# Mutating a nanobody against a Desulfitobacterium transcriptional regulator

The target is an ATP-dependent transcriptional regulator from Desulfitobacterium.

Target sequence: MNFPADQNRGIQSLTYREKEVLRLRVKGYSSKKIAAVLTIEITTVRTHLKHIHSKLGVSSQTKLIQFVHKMHI

Starting nanobody, numbered sequentially along the chain: QVKLEESGGGLVQAGGSLRLSCAASGRTDDIDESGWFRQTPGKERELVAAINLSSGNTHYADSVKGRFTISRDNAKSTVYLQMNSLKPEDTAVYYCAAGWLLKLLDYWGPGTQVTVSS

Predicted structure:
Amino acid sequence: MNFPADQNRGIQSLTYREKEVLRLRVKGYSSKKIAAVLTIEITTVRTHLKHIHSKLGVSSQTKLIQFVHKMHI
Amino acid sequence: QVKLEESGGGLVQAGGSLRLSCAASGRTDDIDESGWFRQTPGKERELVAAINLSSGNTHYADSVKGRFTISRDNAKSTVYLQMNSLKPEDTAVYYCAAGWLLKLLDYWGPGTQVTVSS
Repeated sequence: MNFPADQNRGIQSLTYREKEVLRLRVKGYSSKKIAAVLTIEITTVRTHLKHIHSKLGVSSQTKLIQFVHKMHI
Repeated sequence: QVKLEESGGGLVQAGGSLRLSCAASGRTDDIDESGWFRQTPGKERELVAAINLSSGNTHYADSVKGRFTISRDNAKSTVYLQMNSLKPEDTAVYYCAAGWLLKLLDYWGPGTQVTVSS
């Protein structure tokens, strides 16, 4: 497996909260479940997801999951 | 909170071997990738070896391929670095790191000194 170190500036720009939201989304959690687990409003989760999609340059949940899978060793 | 604790560093003659261990304690739900990094004074920290804890897939820096082997024991929450055929240029502080992805390593050990004498 190739390590894609020199191309992934976007994922390193995620905030602590955005990383938490991303990890739960990739596990298959709904926005409602993410909000419950993190004890935040669902609208806050949706804002984090909007920023994650923007920062990673991906437009859909399917592409987001594919992006994360490509980063695995 | 996860705590990483390295062991196995020390002084060794060139050509010798050392085995580093990295034991993780605490909640490890968000850990799936781990690796060893090293740093010498005046240089940037560099990746030495990495492993995906679920699949066992590995990656090595070119400078250590064929000499170092990374492995894991998931039952013990421990990652190992077997270092063979050590050279003086392997002298460094070695850090264990772990996280969800290699690019997102949230947990780091305090480091262990490896010194290879000629």

Every statement about binding comes from a computed assessment of a predicted structure, not from measurement.

## N52→Y and L102→M

In the starting nanobody, our first baseline, N52 in CDR2 grazes target H72 and I73, while L102 in CDR3 rests against target F3 and I73. Mutating them to tyrosine and methionine is predicted to be very harmful. No reliable binding mode emerges. The bulky ring may crowd the target's C-terminus, but either mutation could be responsible.

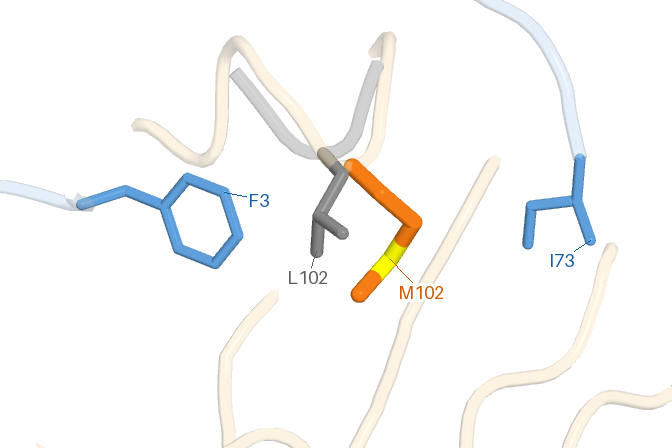
L102→M beside target F3 and I73, with the old side chain gray, the new one orange and target residues blue. Here and below, any dashes link polar atoms that lie close in one sampled model; a bond that most other predictions lack is treated as absent in the text.

## A50→F and I51→L

These adjacent CDR2 residues each brush target I73. The calculation strongly disfavors the pair of mutations and cannot place the nanobody with confidence. Perhaps phenylalanine needs more room than alanine leaves, though its effect cannot be separated from the leucine's.

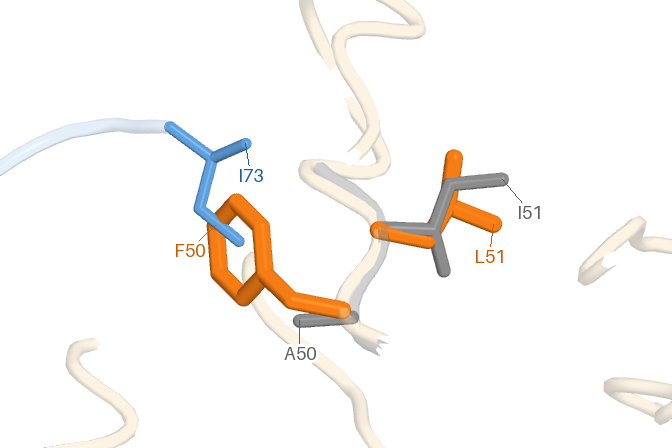
A50→F and I51→L near target I73, overlaid on the baseline pose.

## D30→T and D32→F

Both aspartates belong to CDR1, with D30 just reaching target R23 and D32 just reaching target H72. Predicted affinity is lower for this variant. Neither new residue holds a steady contact, and binder W100 loses target V26. Removing negative charge near a basic stretch of the target may contribute.

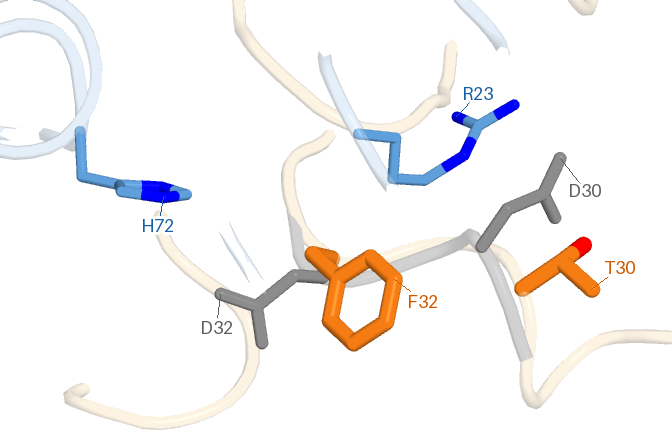
D30→T and D32→F with target R23 and H72.

## N52→S and L101→F

Binder N52 lies at the edge of target H72 and I73, and L101 in CDR3 sits against target M71 and H72. Together, the mutations are expected to reduce affinity. Yet S52 now packs against target I73, and F101 adds target I11 and V68. Binder W100 again loses target V26, so the new packing may come at a neighbor's expense.

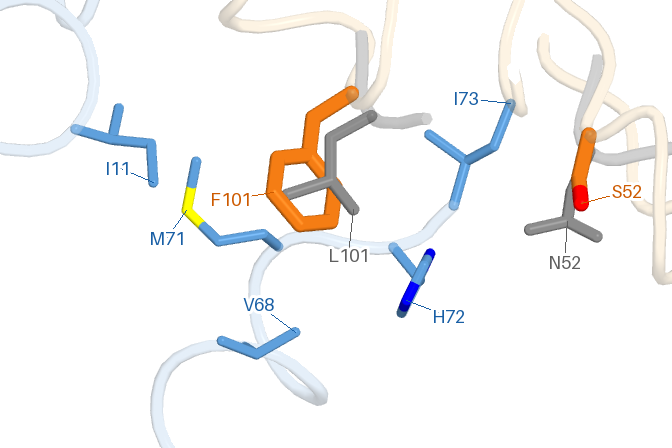
L101→F and N52→S among target I11, V68, M71, H72 and I73.

## D106→L

D106 in CDR3 forms a salt bridge with K19 on a target helix. Leucine here is predicted to be severely deleterious, leaving no convincing pose. Since this mutation stands alone, the loss belongs to position 106, most likely because a hydrocarbon cannot pair with the lysine's charge.

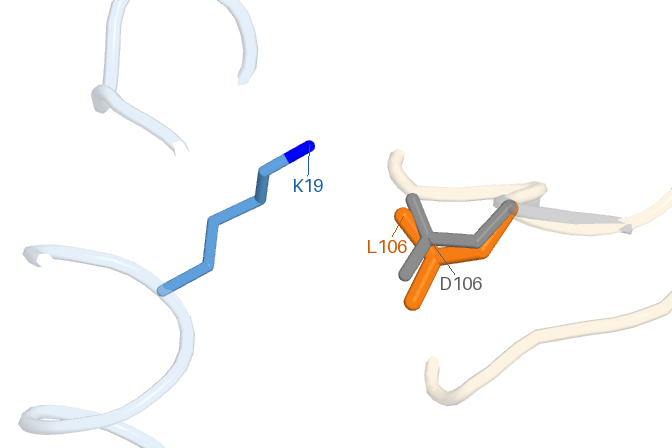
D106→L opposite target K19, overlaid on the baseline pose.

## N52→D and L101→I

This variant puts a charge at binder position 52, which skims target H72 and I73, and moves the branch point of L101, which contacts target M71 and H72. Predicted affinity is far lower, and the complex is poorly defined. A partly buried carboxylate or an ill-fitting β-branched side chain could each explain that.

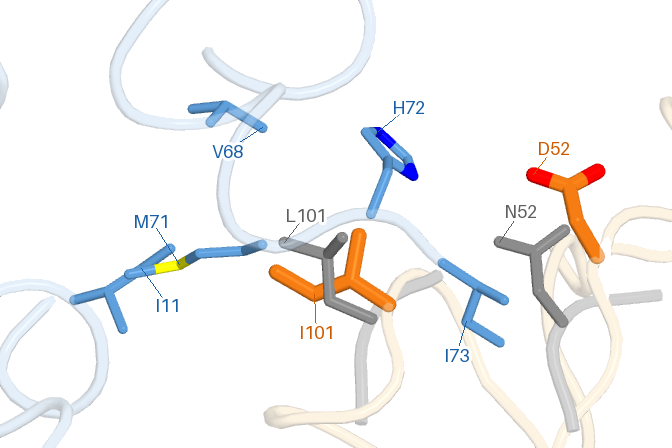
L101→I and N52→D with target I11, V68, M71, H72 and I73.

## S55→V

S55 in CDR2 makes only glancing contact with target I73. Valine is predicted to be neutral, and the baseline keeps its serine. V55 finds no lasting partner, which suggests a peripheral position.

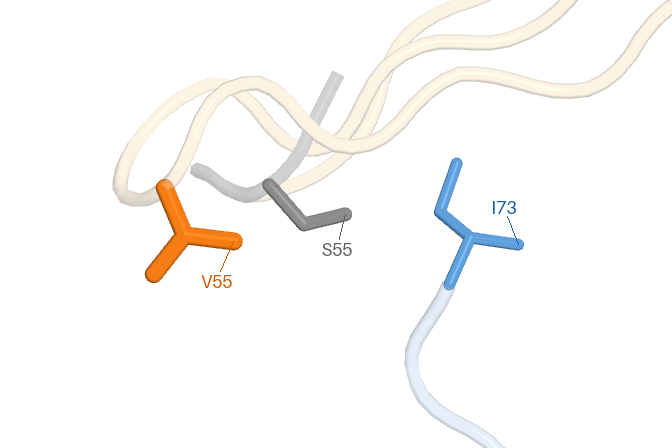
S55→V near target I73.

## D29→S and E33→T

In CDR1, D29 lightly touches target R23. Binder E33 is more involved, lying against target H72 and I73 and hydrogen-bonding to the histidine and to the I73 backbone. Replacing both acids is predicted to be harmless, though no improvement, so neither mutation is kept. S29 has no stable contact and T33 only grazes target I73. Apparently the glutamate's hydrogen bonds are dispensable, perhaps because they barely repay the cost of desolvating it.

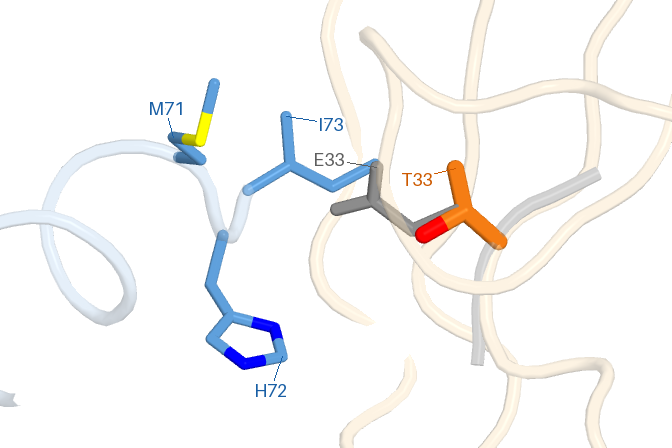
E33→T beside target M71, H72 and I73.

## W100→Y and L102→N

W100 in CDR3 covers target L22, R23, V26 and V68, all on helices, while binder L102 meets target F3 and I73. This combination is expected to reduce affinity sharply. The model settles on no dependable arrangement. A smaller ring and a polar amide both sacrifice hydrophobic surface, a plausible cause, although their shares are unknown.

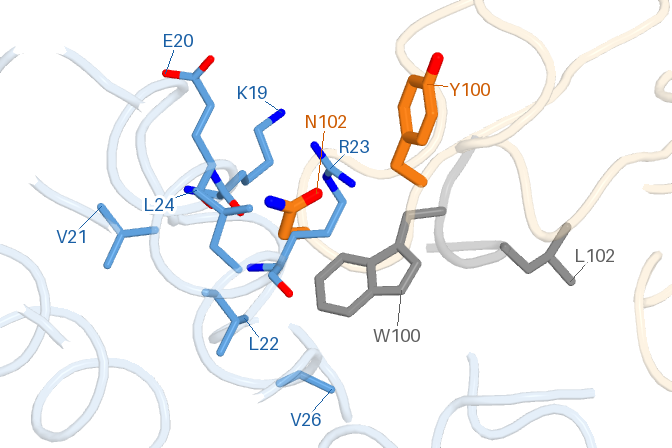
W100→Y and L102→N overlaid on the baseline pose, with target residues including L22, R23 and V26.

## D30→G and L101→A

Here binder D30, marginally in contact with target R23, loses its side chain, and L101, against target M71 and H72, shrinks to a methyl group. The calculation disfavors the variant. Both positions keep their partners, but the surroundings rearrange. Binder N52 and the W100 backbone gain hydrogen bonds to the target's last two residues, E33 and N57 each lose one, and W100 leaves target V26. Alanine may fill the site too poorly, or glycine may loosen CDR1.

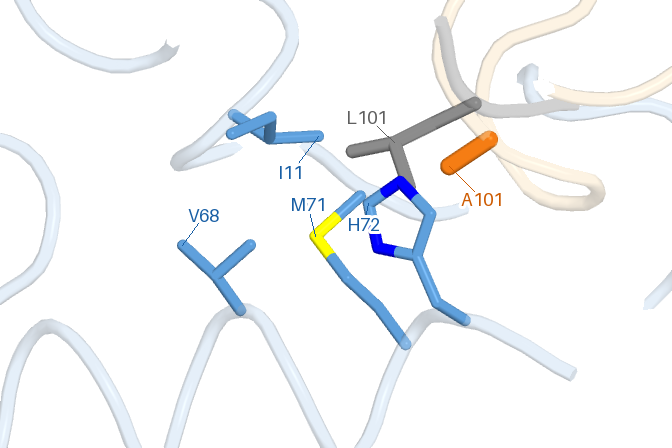
L101→A with target I11, V68, M71 and H72.

## E33→M

Methionine removes the hydrogen bonds from binder E33 to target H72 and I73 while keeping a long side chain. The mutation is predicted to be harmful. M33 still leans on target I73, and binder N52 and L101 gain contacts, but L102 comes away from target F3 and I73. Because threonine is tolerated alongside D29→S, this displacement seems a likelier cause than the missing hydrogen bonds.

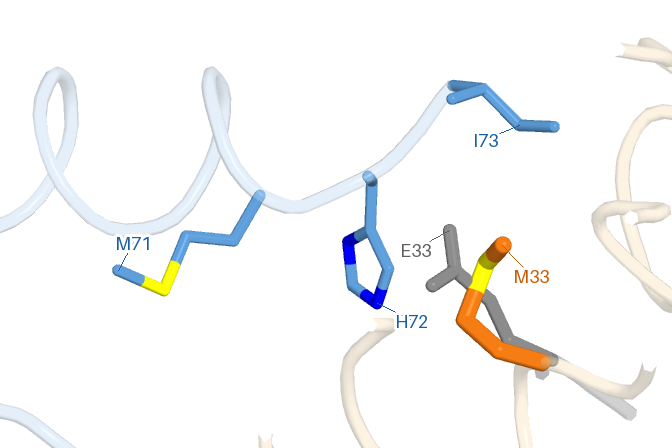
E33→M next to target M71, H72 and I73.

## E33→A and N52→V

Both binder residues face target H72 and I73, E33 with hydrogen bonds and N52 only loosely. The calculation favors this pair, and the variant becomes the baseline. A33 hardly reaches target H72, but V52 packs against it, and binder D32 now both contacts and hydrogen-bonds to it. Binder L101 gains target V68, while N57 releases target I73. Small nonpolar side chains may let the histidine settle differently, though neither mutation can be credited alone.

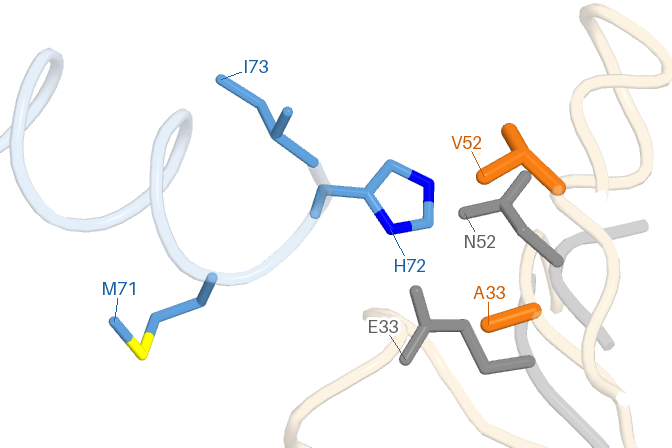
E33→A and N52→V with target M71, H72 and I73.

## D30→H

In the new baseline, binder D30 lies against target R23 and forms salt bridges with R23 and K27. Histidine is expected to enhance affinity and is carried forward. H30 keeps the packing on target R23 without the salt bridges. An imidazole can stack on arginine, and exposed ion pairs are often worth little, but the contacts alone do not explain the gain.

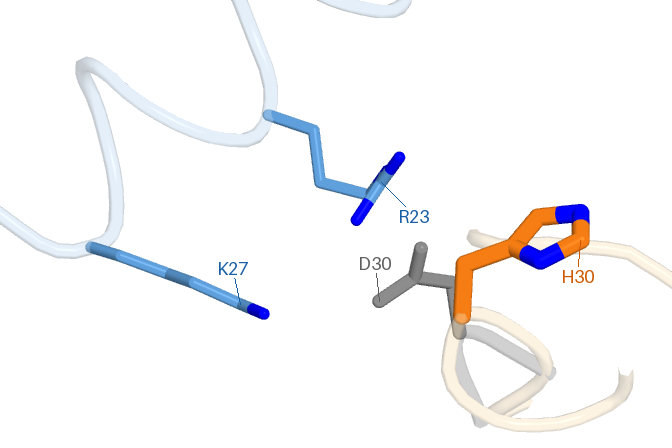
D30→H beside target R23 and K27.

## L102→F and L105→Q

Binder L102 now nestles against target H72 and I73, and its backbone hydrogen-bonds to H72 and to the target's M71 backbone. L105, also in CDR3, has no consistent target contact. With both mutated, predicted affinity is much lower and no credible pose remains. Phenylalanine may be too large to preserve the backbone pairing, or glutamine may disturb the loop's shape.

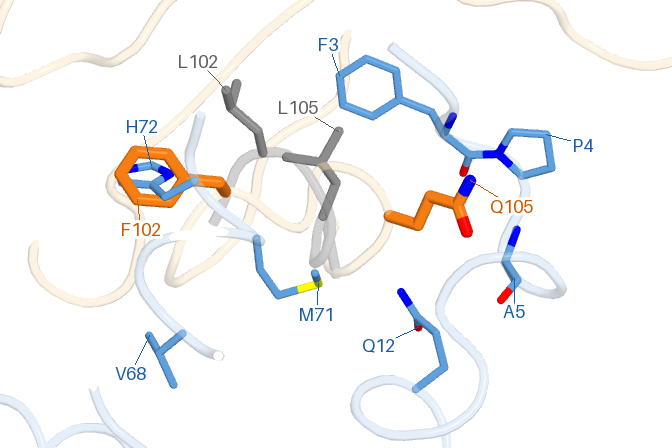
L102→F and L105→Q overlaid on the baseline pose, with target residues including F3, Q12, M71 and H72.

## L102→G and L105→I

Glycine strips binder L102 of the side chain that meets target H72 and I73, while L105, without a steady partner, becomes its isomer. The variant is strongly disfavored by the calculation, which finds no secure placement. Lost packing and a floppier backbone are reasonable suspects, but the isoleucine may contribute too.

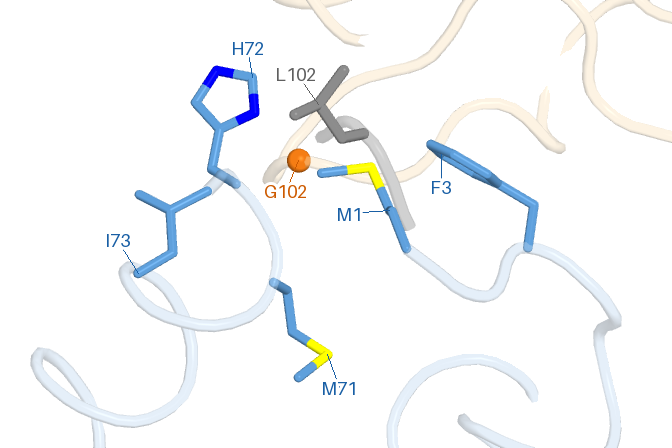
L102→G overlaid on the baseline pose, with target M1, F3, M71, H72 and I73.

## H30→D and L105→M

Binder H30, resting on target R23, reverts to aspartate, and L105, which makes no regular target contact, becomes methionine. These mutations are predicted to be highly deleterious. D30 recovers its salt bridges to target R23 and K27, and M105 remains unengaged. Binder H59 and K103 gain contacts, but L101 loses target M71, and L102 loses its backbone bond to M71 and its packing against I73. The reversion presumably explains part of the drop, and the CDR3 changes hint that L105 supports the loop indirectly.

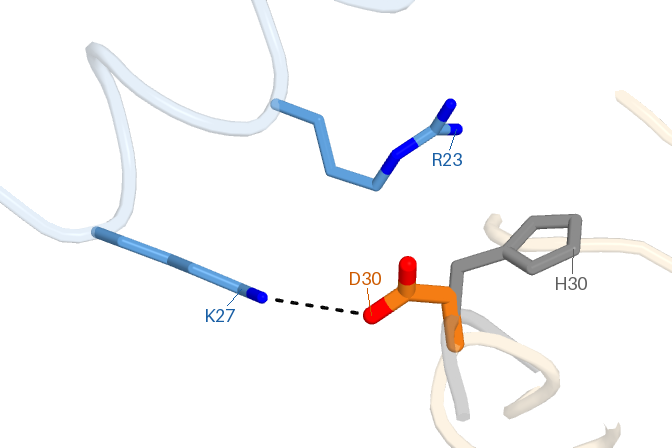
H30→D with target R23 and K27.

## The design with D30→H, E33→A and N52→V

The best design carries these three mutations. Its interface is modelled with confidence, and its predicted affinity is far higher than the starting nanobody's.

Final sequence: QVKLEESGGGLVQAGGSLRLSCAASGRTDHIDASGWFRQTPGKERELVAAIVLSSGNTHYADSVKGRFTISRDNAKSTVYLQMNSLKPEDTAVYYCAAGWLLKLLDYWGPGTQVTVSS

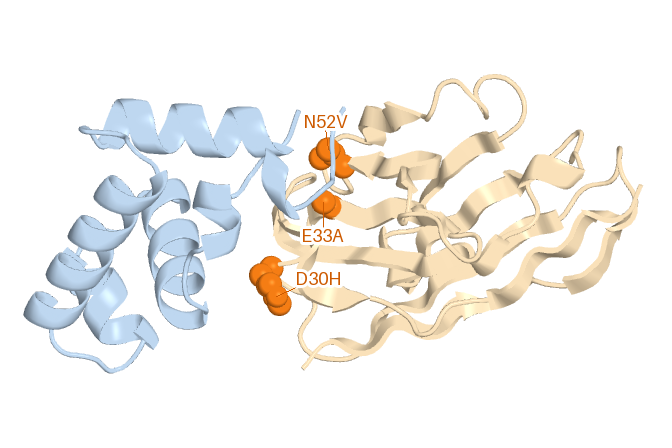
The final complex, with the target pale blue, the binder pale orange and the side chains from D30→H, E33→A and N52→V as orange spheres.

The predictions favor a hydrophobic CDR3 flanked by an acid. Binder W100 covers target L22, R23 and V68, L101 and L102 grip the target's C-terminal end, and L104 meets target I11, Q12 and K19. The backbones of binder L102 and K103 pair with that of target M71, and binder D106 supplies the charge opposite target K19.

Around this core, the calculation prefers histidine at binder position 30 against target R23, and alanine at 33 combined with valine at 52, with D32 hydrogen-bonding to target H72. It disfavors methionine at 33, leucine at 106, and every variant that alters W100, L101, L102 or L105, although those all contain a second mutation. The predictions thus favor preserving CDR3 and refining the fit of CDR1 and CDR2, without assuming that extra bulk or another salt bridge will help.